# A helical minibinder at the surface of a bacterial hydrolase

The starting design is an 81-residue minibinder that lays three helices and a connecting loop against L-2-amino-thiazoline-4-carboxylic acid hydrolase from Bacteroidota. All structures and binding effects described here come from computation, and none has been measured.

Target sequence: MAASPAAYQKGEPATRQFNVSNNCAVSCVPCVVRFRKYFHQCIHQTYPSQAAGWLAAIDAQFVEIQPDVAFAPHSKNPIDRRLTVAAYFLATISVLNNVALPYPEIRKLILQIAEELVRPKNSFQQLLKKLPVRLLDSWIGRALIRQLAKRVKETAHVSGFAARIITDKEETFGLGYGVDILECGICKLYTKHRLSEFTSLLCEVDHITSALAGLTLKRKGTIALGANLCDFRFERTR

Starting binder sequence: MKEKLLELLFKILKLIIKQEFDGPGVDDDEFEKTMKKFLSKLFYAKSNGIKLTKEEEKIFEKEFDKLVEKFFDDYPKEPSQ

The two are predicted to dock like this:
Amino acid sequence: MAASPAAYQKGEPATRQFNVSNNCAVSCVPCVVRFRKYFHQCIHQTYPSQAAGWLAAIDAQFVEIQPDVAFAPHSKNPIDRRLTVAAYFLATISVLNNVALPYPEIRKLILQIAEELVRPKNSFQQLLKKLPVRLLDSWIGRALIRQLAKRVKETAHVSGFAARIITDKEETFGLGYGVDILECGICKLYTKHRLSEFTSLLCEVDHITSALAGLTLKRKGTIALGANLCDFRFERTR
Amino acid sequence: MKEKLLELLFKILKLIIKQEFDGPGVDDDEFEKTMKKFLSKLFYAKSNGIKLTKEEEKIFEKEFDKLVEKFFDDYPKEPSQ
């Protein structure tokens, strides 16, 4: 058998056939199912001959990473919930890096996947992306921000986030909402898996999501690139 | 009618939080459906003169902070679907 398990394993990361449909036994199984399809779609489109093998390896790598973010779906700090999708991106980057895909090709594919994740399907959904900004000046938005600020200011888990919400109008371009990330759980996760040079790709996604909300992200630095904090500020796009 | 509107409002708030933190873009269809339902109920209430008095609005705003606090306290206990 020339295609024995030994020959198969030589050309790829240690692929284990556990459960191809999902890799999250605890609490994130439906979450993974919801975004995994966009990874499949983009990888099949871009690398059709490698896609089946790479996607199986990505799922296997996610199984190895998932315990590090198992706390995330239940964290009292809601920013920590981002770690599940960040872990699946990490699994993808890990597999692509292991097959020696150049950094520019990895970046292009990761940003393409992120774009597909967030793409509104119609103009009404596009309008709904702007709703949170519309709520910022309302008493509803102020209640949300107050409770959010209280819950994000400390880490709920050592591997998670800490952030400071900025409500000063002068500091926030008149918006009344900004965020200083003081501890970045994504940076911690990527450093643990020795892929910290890829962390800033996830930071680039913030520009895409901000633009969909009708905002231009004004950020002077990120922890991923060596700053003391990530200073999220937003200006309404004209 | 007021209770149904509040229920739909918190469904919308849940969807905003889920899209911000769980996975941007997922549940866009559910968000659209829920918002259309909310707006329909809101128009019906306005058309039938179902409105809060100014006193009711002030009381509701004070109590709303407690409801949002409970929402955030309960959010980690929900399955990440």

The binder's first helix runs along the target's Ile140, Leu144 and Leu131 and ends near Arg81 and Arg82. Its second helix covers target Phe124 and Leu128, while its third crosses from Trp139 to Arg151. Each mutant is compared with the parent, the best design up to that point.

## The end of the first helix and its neighbours

The mutant carrying F21W and D65E is expected to be a weaker binder than the parent. The binder's Trp21 keeps the contacts that phenylalanine made with target Pro78, Ile79, Arg82 and Leu148. Glu65, however, lacks the salt bridge that Asp65 formed with target Arg146. The longer acid may be poorly placed, though the effects of the two edits cannot be separated.

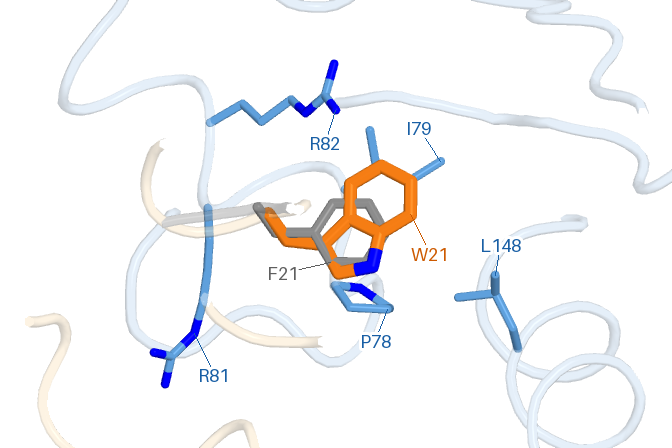
F21W beside target Pro78, Ile79, Arg81, Arg82 and Leu148, with the old side chain gray, the new one orange and target residues blue. The close-ups each come from a single predicted structure, whose polar contacts are dashed; the text goes by what most predictions agree on, which may be fewer bonds.

With F21Y and D22Y, the design is expected to be a much weaker binder. Tyr21 leaves the site around target Pro78, Ile79 and Leu148 for Pro73 and Arg81. Tyr22 gives up aspartate's salt bridge with target Arg81 and rests on Cys31. A hydroxyl may be unwelcome in the largely nonpolar site, and the lost charge pair could add to the cost.

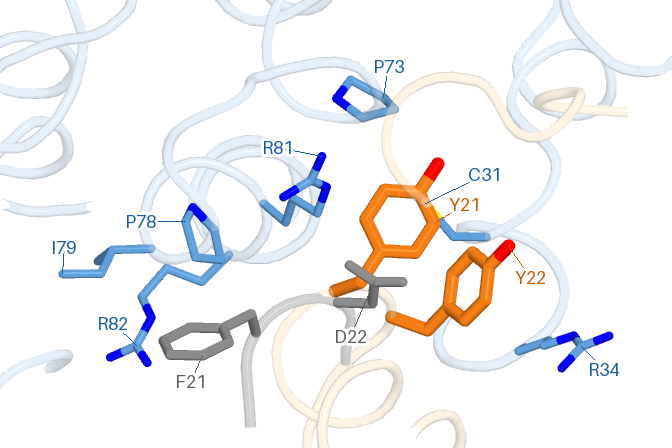
F21Y and D22Y with target Cys31, Arg34, Pro73, Pro78, Ile79, Arg81 and Arg82.

Pairing D22E with Y75R is expected to give a weaker binder. Glu22 preserves the salt bridge to target Arg81, but Arg75 loses tyrosine's packing and backbone hydrogen bond to that residue. It bonds instead to the backbone of target His74 and lies close to Lys76, where repulsion between positive charges is a plausible penalty.

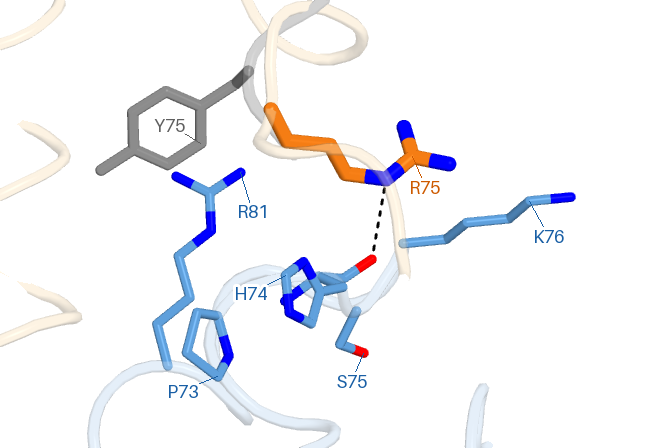
Y75R near target Pro73, His74, Ser75, Lys76 and Arg81.

## The nonpolar face and the connecting loop

The M35W and E61V mutant is expected to be a weaker binder. Trp35 retains methionine's contacts with target Phe124 and Leu128 and adds Leu131, while Val61 lies against target Trp139 as glutamate did. These contacts do not account for the decline.

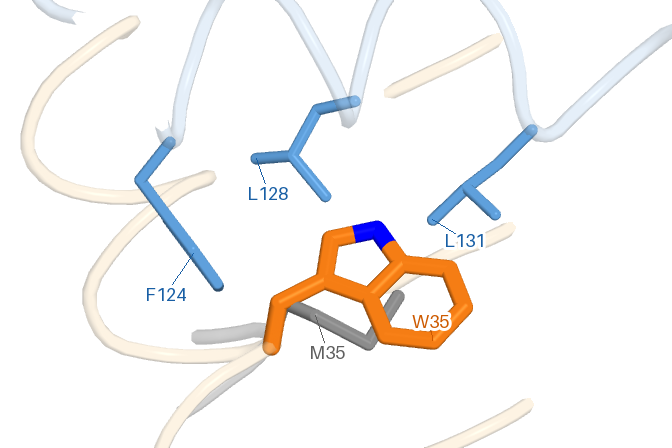
M35W against target Phe124, Leu128 and Leu131.

G23M together with V26Q is expected to make a stronger binder. Gly23 had no steady contact, whereas Met23 lies against target Arg82. Gln26 leaves valine's partner, target Arg34, for Val118 and Lys129, and makes a backbone hydrogen bond to Gln125. The longer side chains seem to engage the loop more fully, even though binder Glu20 loses its salt bridge to Arg82. Both edits pass into the new parent.

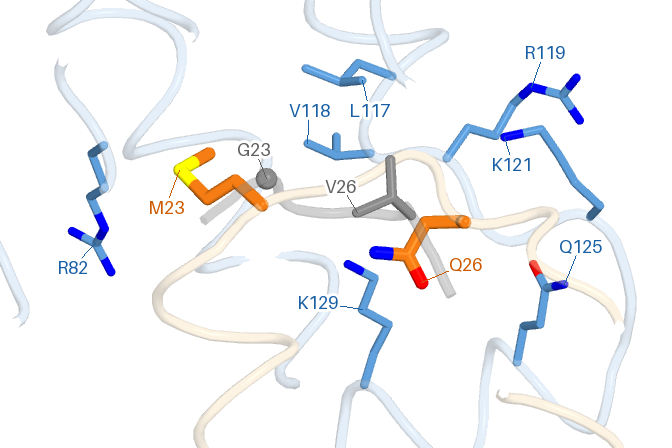
G23M and V26Q among target Arg82, Leu117, Val118, Arg119, Lys121, Gln125 and Lys129.

Adding P24V and V68I is expected to yield a stronger binder. Position 24 only grazes the target before and after. Val68 touched just Gln147 on the target, while Ile68 also reaches Ala143 and Leu144. Its extra carbon may fill the space between the helices better, although neither edit is tested alone. Both are carried forward.

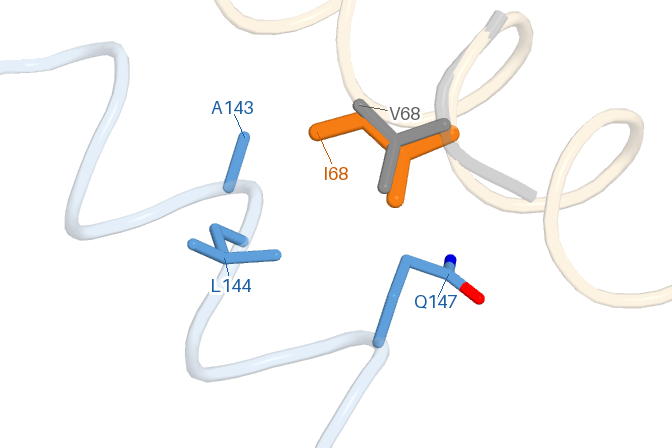
V68I beside target Ala143, Leu144 and Gln147.

The mutant with D27Y and L52F is expected to be a weaker binder. In the parent, Asp27 forms a salt bridge with target Lys37 and a hydrogen bond with Tyr38. Tyr27 abandons both and moves toward target Lys121, Gln125, Leu128 and Lys129. Phe52, meanwhile, loses leucine's contact with target Trp139. The new contacts apparently fail to repay these losses.

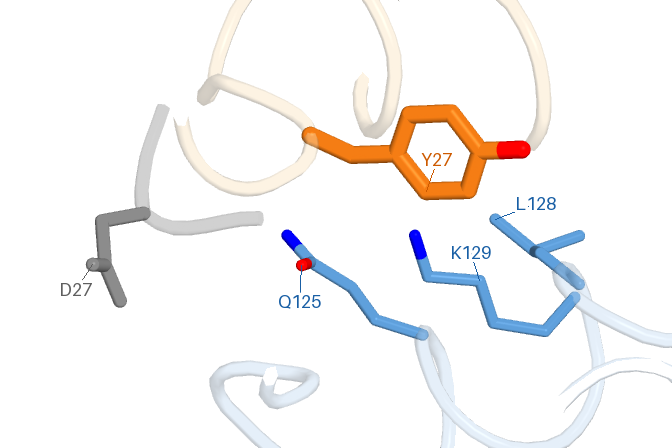
D27Y near target Gln125, Leu128 and Lys129, with the old binder laid onto the new pose.

## The second helix and the rim of the interface

T34I alone is expected to produce a much weaker binder. Neither threonine nor isoleucine at this second-helix position steadily touches the target. Elsewhere, binder Gln19 loses a hydrogen bond to the backbone of target Leu128, and Leu9 leaves Trp139, while other contacts form. The effect is presumably indirect, and its size is unexplained.

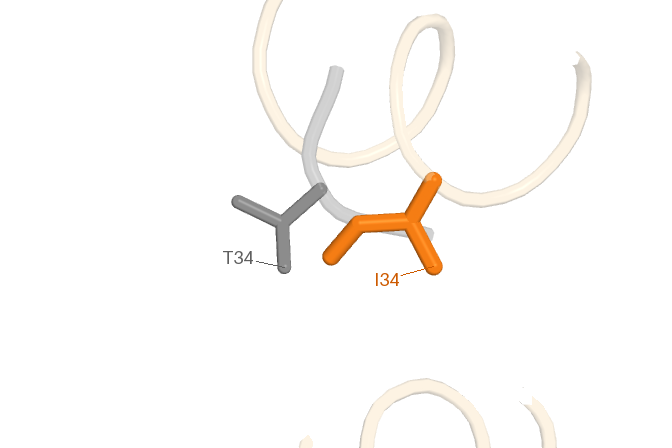
T34I, with no target residue close enough to be drawn.

Combining Q19S and F31D is likewise expected to give a much weaker binder. Gln19 packed against target Leu128 and bonded to its backbone, whereas the shorter Ser19 bonds to Lys129. Phe31 only brushed Leu128, and Asp31 now sits against target Phe124. Both the lost grip on Leu128 and an acid on a nonpolar surface could contribute.

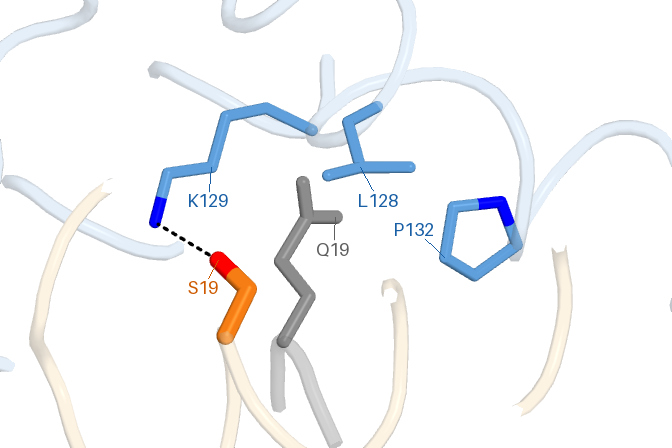
Q19S with target Leu128, Lys129 and Pro132.

The F60A mutant is expected to be a stronger binder. Ala60 still touches target Trp139, as the phenyl ring did. Binder Leu6 replaces Leu9 against that tryptophan, and Gln26 trades its bond to target Gln125 for contacts with Leu117 and the backbone of Arg119. Removing bulk may let the helices settle more comfortably. This mutant becomes the parent.

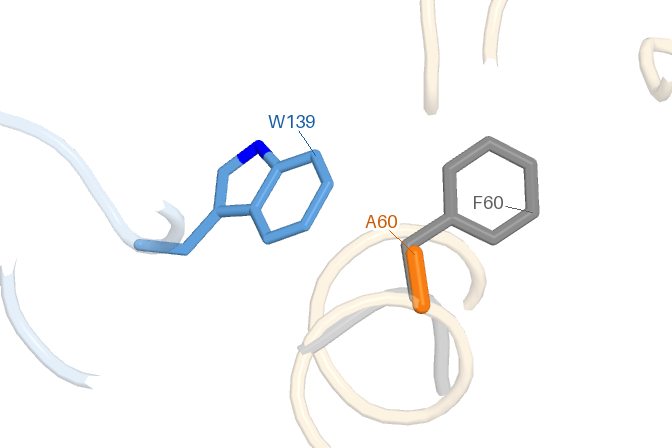
F60A next to target Trp139.

With G25M, the design is expected to be about as strong a binder as the parent. Gly25 skimmed target Gln125, and Met25 skims Arg34, so the added side chain finds little to hold. Glycine stays.

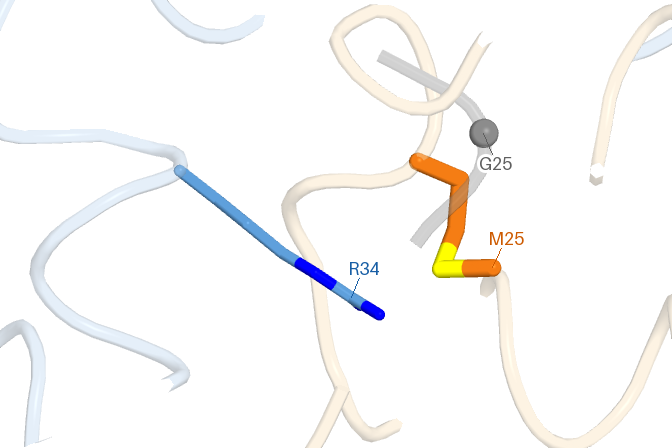
G25M near target Arg34.

## The end of the third helix and the adjoining patch

Y75I with P76A is expected to make a much weaker binder. Ile75 loses tyrosine's packing and backbone hydrogen bond to target Arg81. Ala76 makes only glancing contact with target His74, Ser75 and Lys76, where proline packed and made a backbone hydrogen bond to His74. This end of the binder appears to loosen.

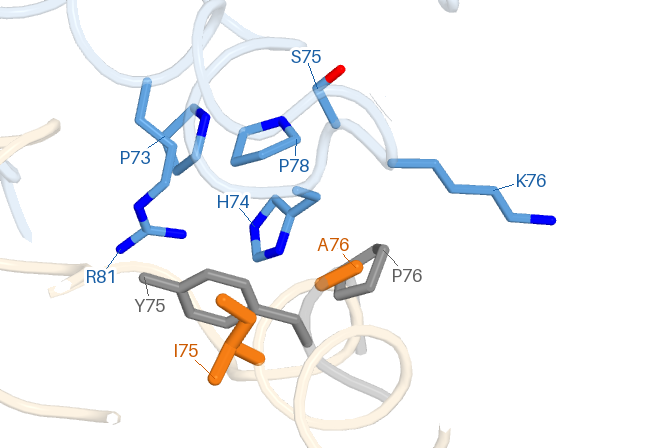
Y75I and P76A with target Pro73, His74, Ser75, Lys76, Pro78 and Arg81.

By itself, P76A is also expected to give a much weaker binder. Alanine packs only on target Lys76, and the hydrogen bond to His74 disappears. This edit is thus sufficient for a large predicted loss, perhaps because proline's ring both supplies contact surface and holds the backbone in shape.

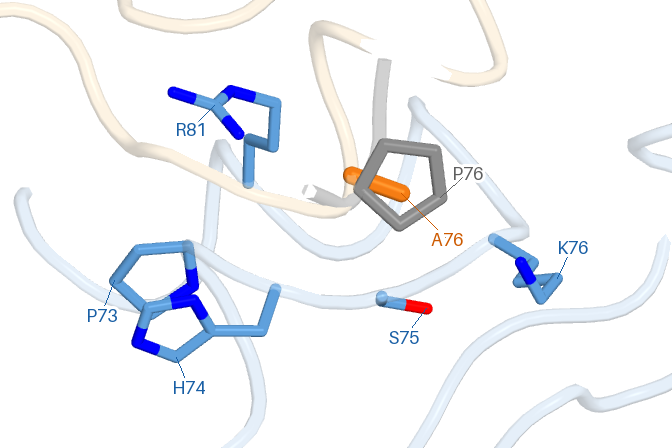
P76A beside target Pro73, His74, Ser75, Lys76 and Arg81.

The F21S and V24A mutant is expected to be a much weaker binder. Ser21 loses phenylalanine's packing on target Pro78, Ile79 and Leu148. Ala24 comes closer to target Arg34 than valine did, but the binder shifts as a whole, and its Ile16 leaves Leu131 and Pro132. As with tyrosine, vacating the site of Phe21 may remove an anchor.

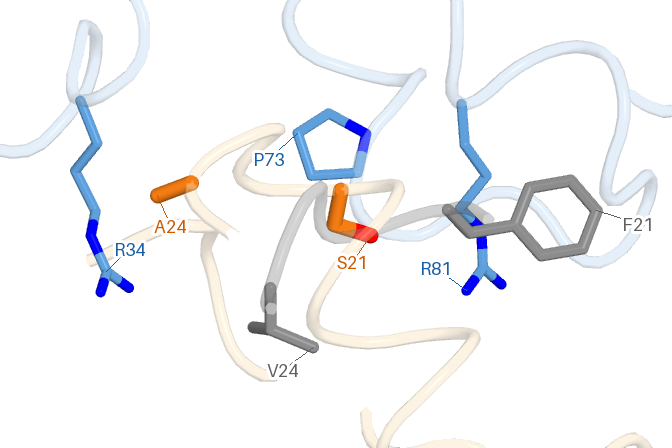
F21S and V24A near target Arg34, Pro73 and Arg81, with the old binder laid onto the new pose.

## Charged positions along the helices

M35K combined with E61R is expected to yield a much weaker binder. Lys35 keeps methionine's contact with target Phe124 but loses Leu128. In this parent, Glu61 forms salt bridges with target Arg142 and Arg146. Arg61 still touches target Trp139, but breaks those bridges and puts a like charge beside Arg142. Repulsion and poorer nonpolar packing are both plausible causes.

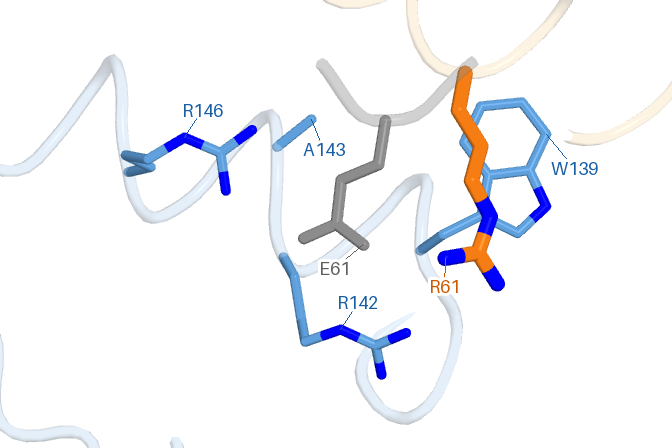
E61R among target Trp139, Arg142, Ala143 and Arg146.

Although it conserves charge, K18R is expected to produce a much weaker binder. Neither side chain makes steady contact with the target. Binder Gln26 loses its hold on target Leu117 and Arg119, and Asp65 loses a backbone hydrogen bond to Gln147, but why these follow from the edit is unclear.

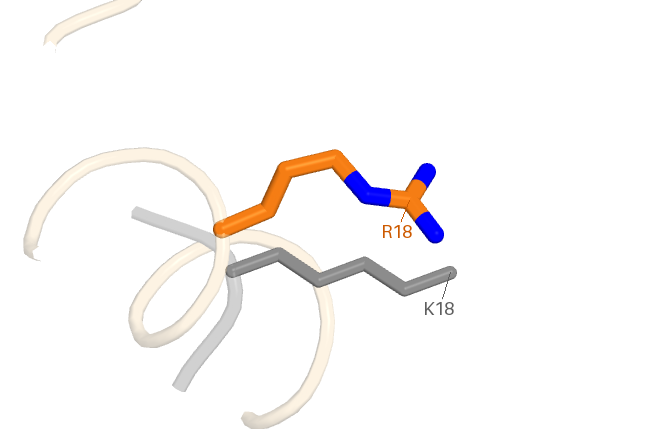
K18R, with no target residue near enough to be drawn.

## What the target asks of a binder

The best design carries G23M, P24V, V26Q, F60A and V68I. It is expected to be a much stronger binder than the starting design, and its interface is predicted with confidence.

Final binder sequence: MKEKLLELLFKILKLIIKQEFDMVGQDDDEFEKTMKKFLSKLFYAKSNGIKLTKEEEKIAEKEFDKLIEKFFDDYPKEPSQ

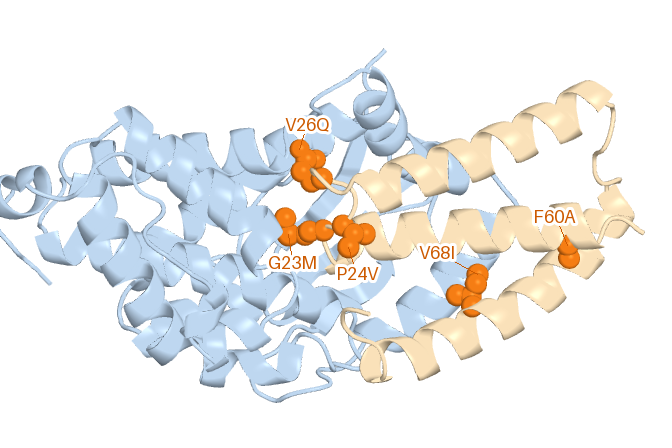
The final complex, with the target pale blue, the binder pale orange and side chains that differ from the start as orange spheres.

The predictions favor well-fitted nonpolar side chains at the centre: binder Phe21 against target Pro78, Ile79 and Leu148, Met35 over Phe124 and Leu128, and Ile68 with Phe72 along Leu144 and Gln147. Bigger is not always better, since alanine outperforms phenylalanine at binder position 60, beside target Trp139. In the loop, the favored pair is Met23, finally resting on target Val85 and Leu117, and Gln26, bonding to the backbone of Leu117 and Arg119.

Around this centre, the models favor acids facing the target's positive charges: binder Asp22 opposite Arg81, Asp27 opposite Lys37, Glu61 and Asp65 opposite Arg142 and Arg146, and Asp73 opposite Arg151. They also favor keeping binder Gln19, Tyr75 and Pro76, though among these only proline is supported by an edit made alone.

The changes to avoid, on these predictions, are those that put positive charge beside target Lys76 or Arg142, add charge over Phe124, or empty the site of binder Phe21. Binder Lys18 and Thr34 also call for caution, since a residue with no steady target contact can still strongly affect predicted binding.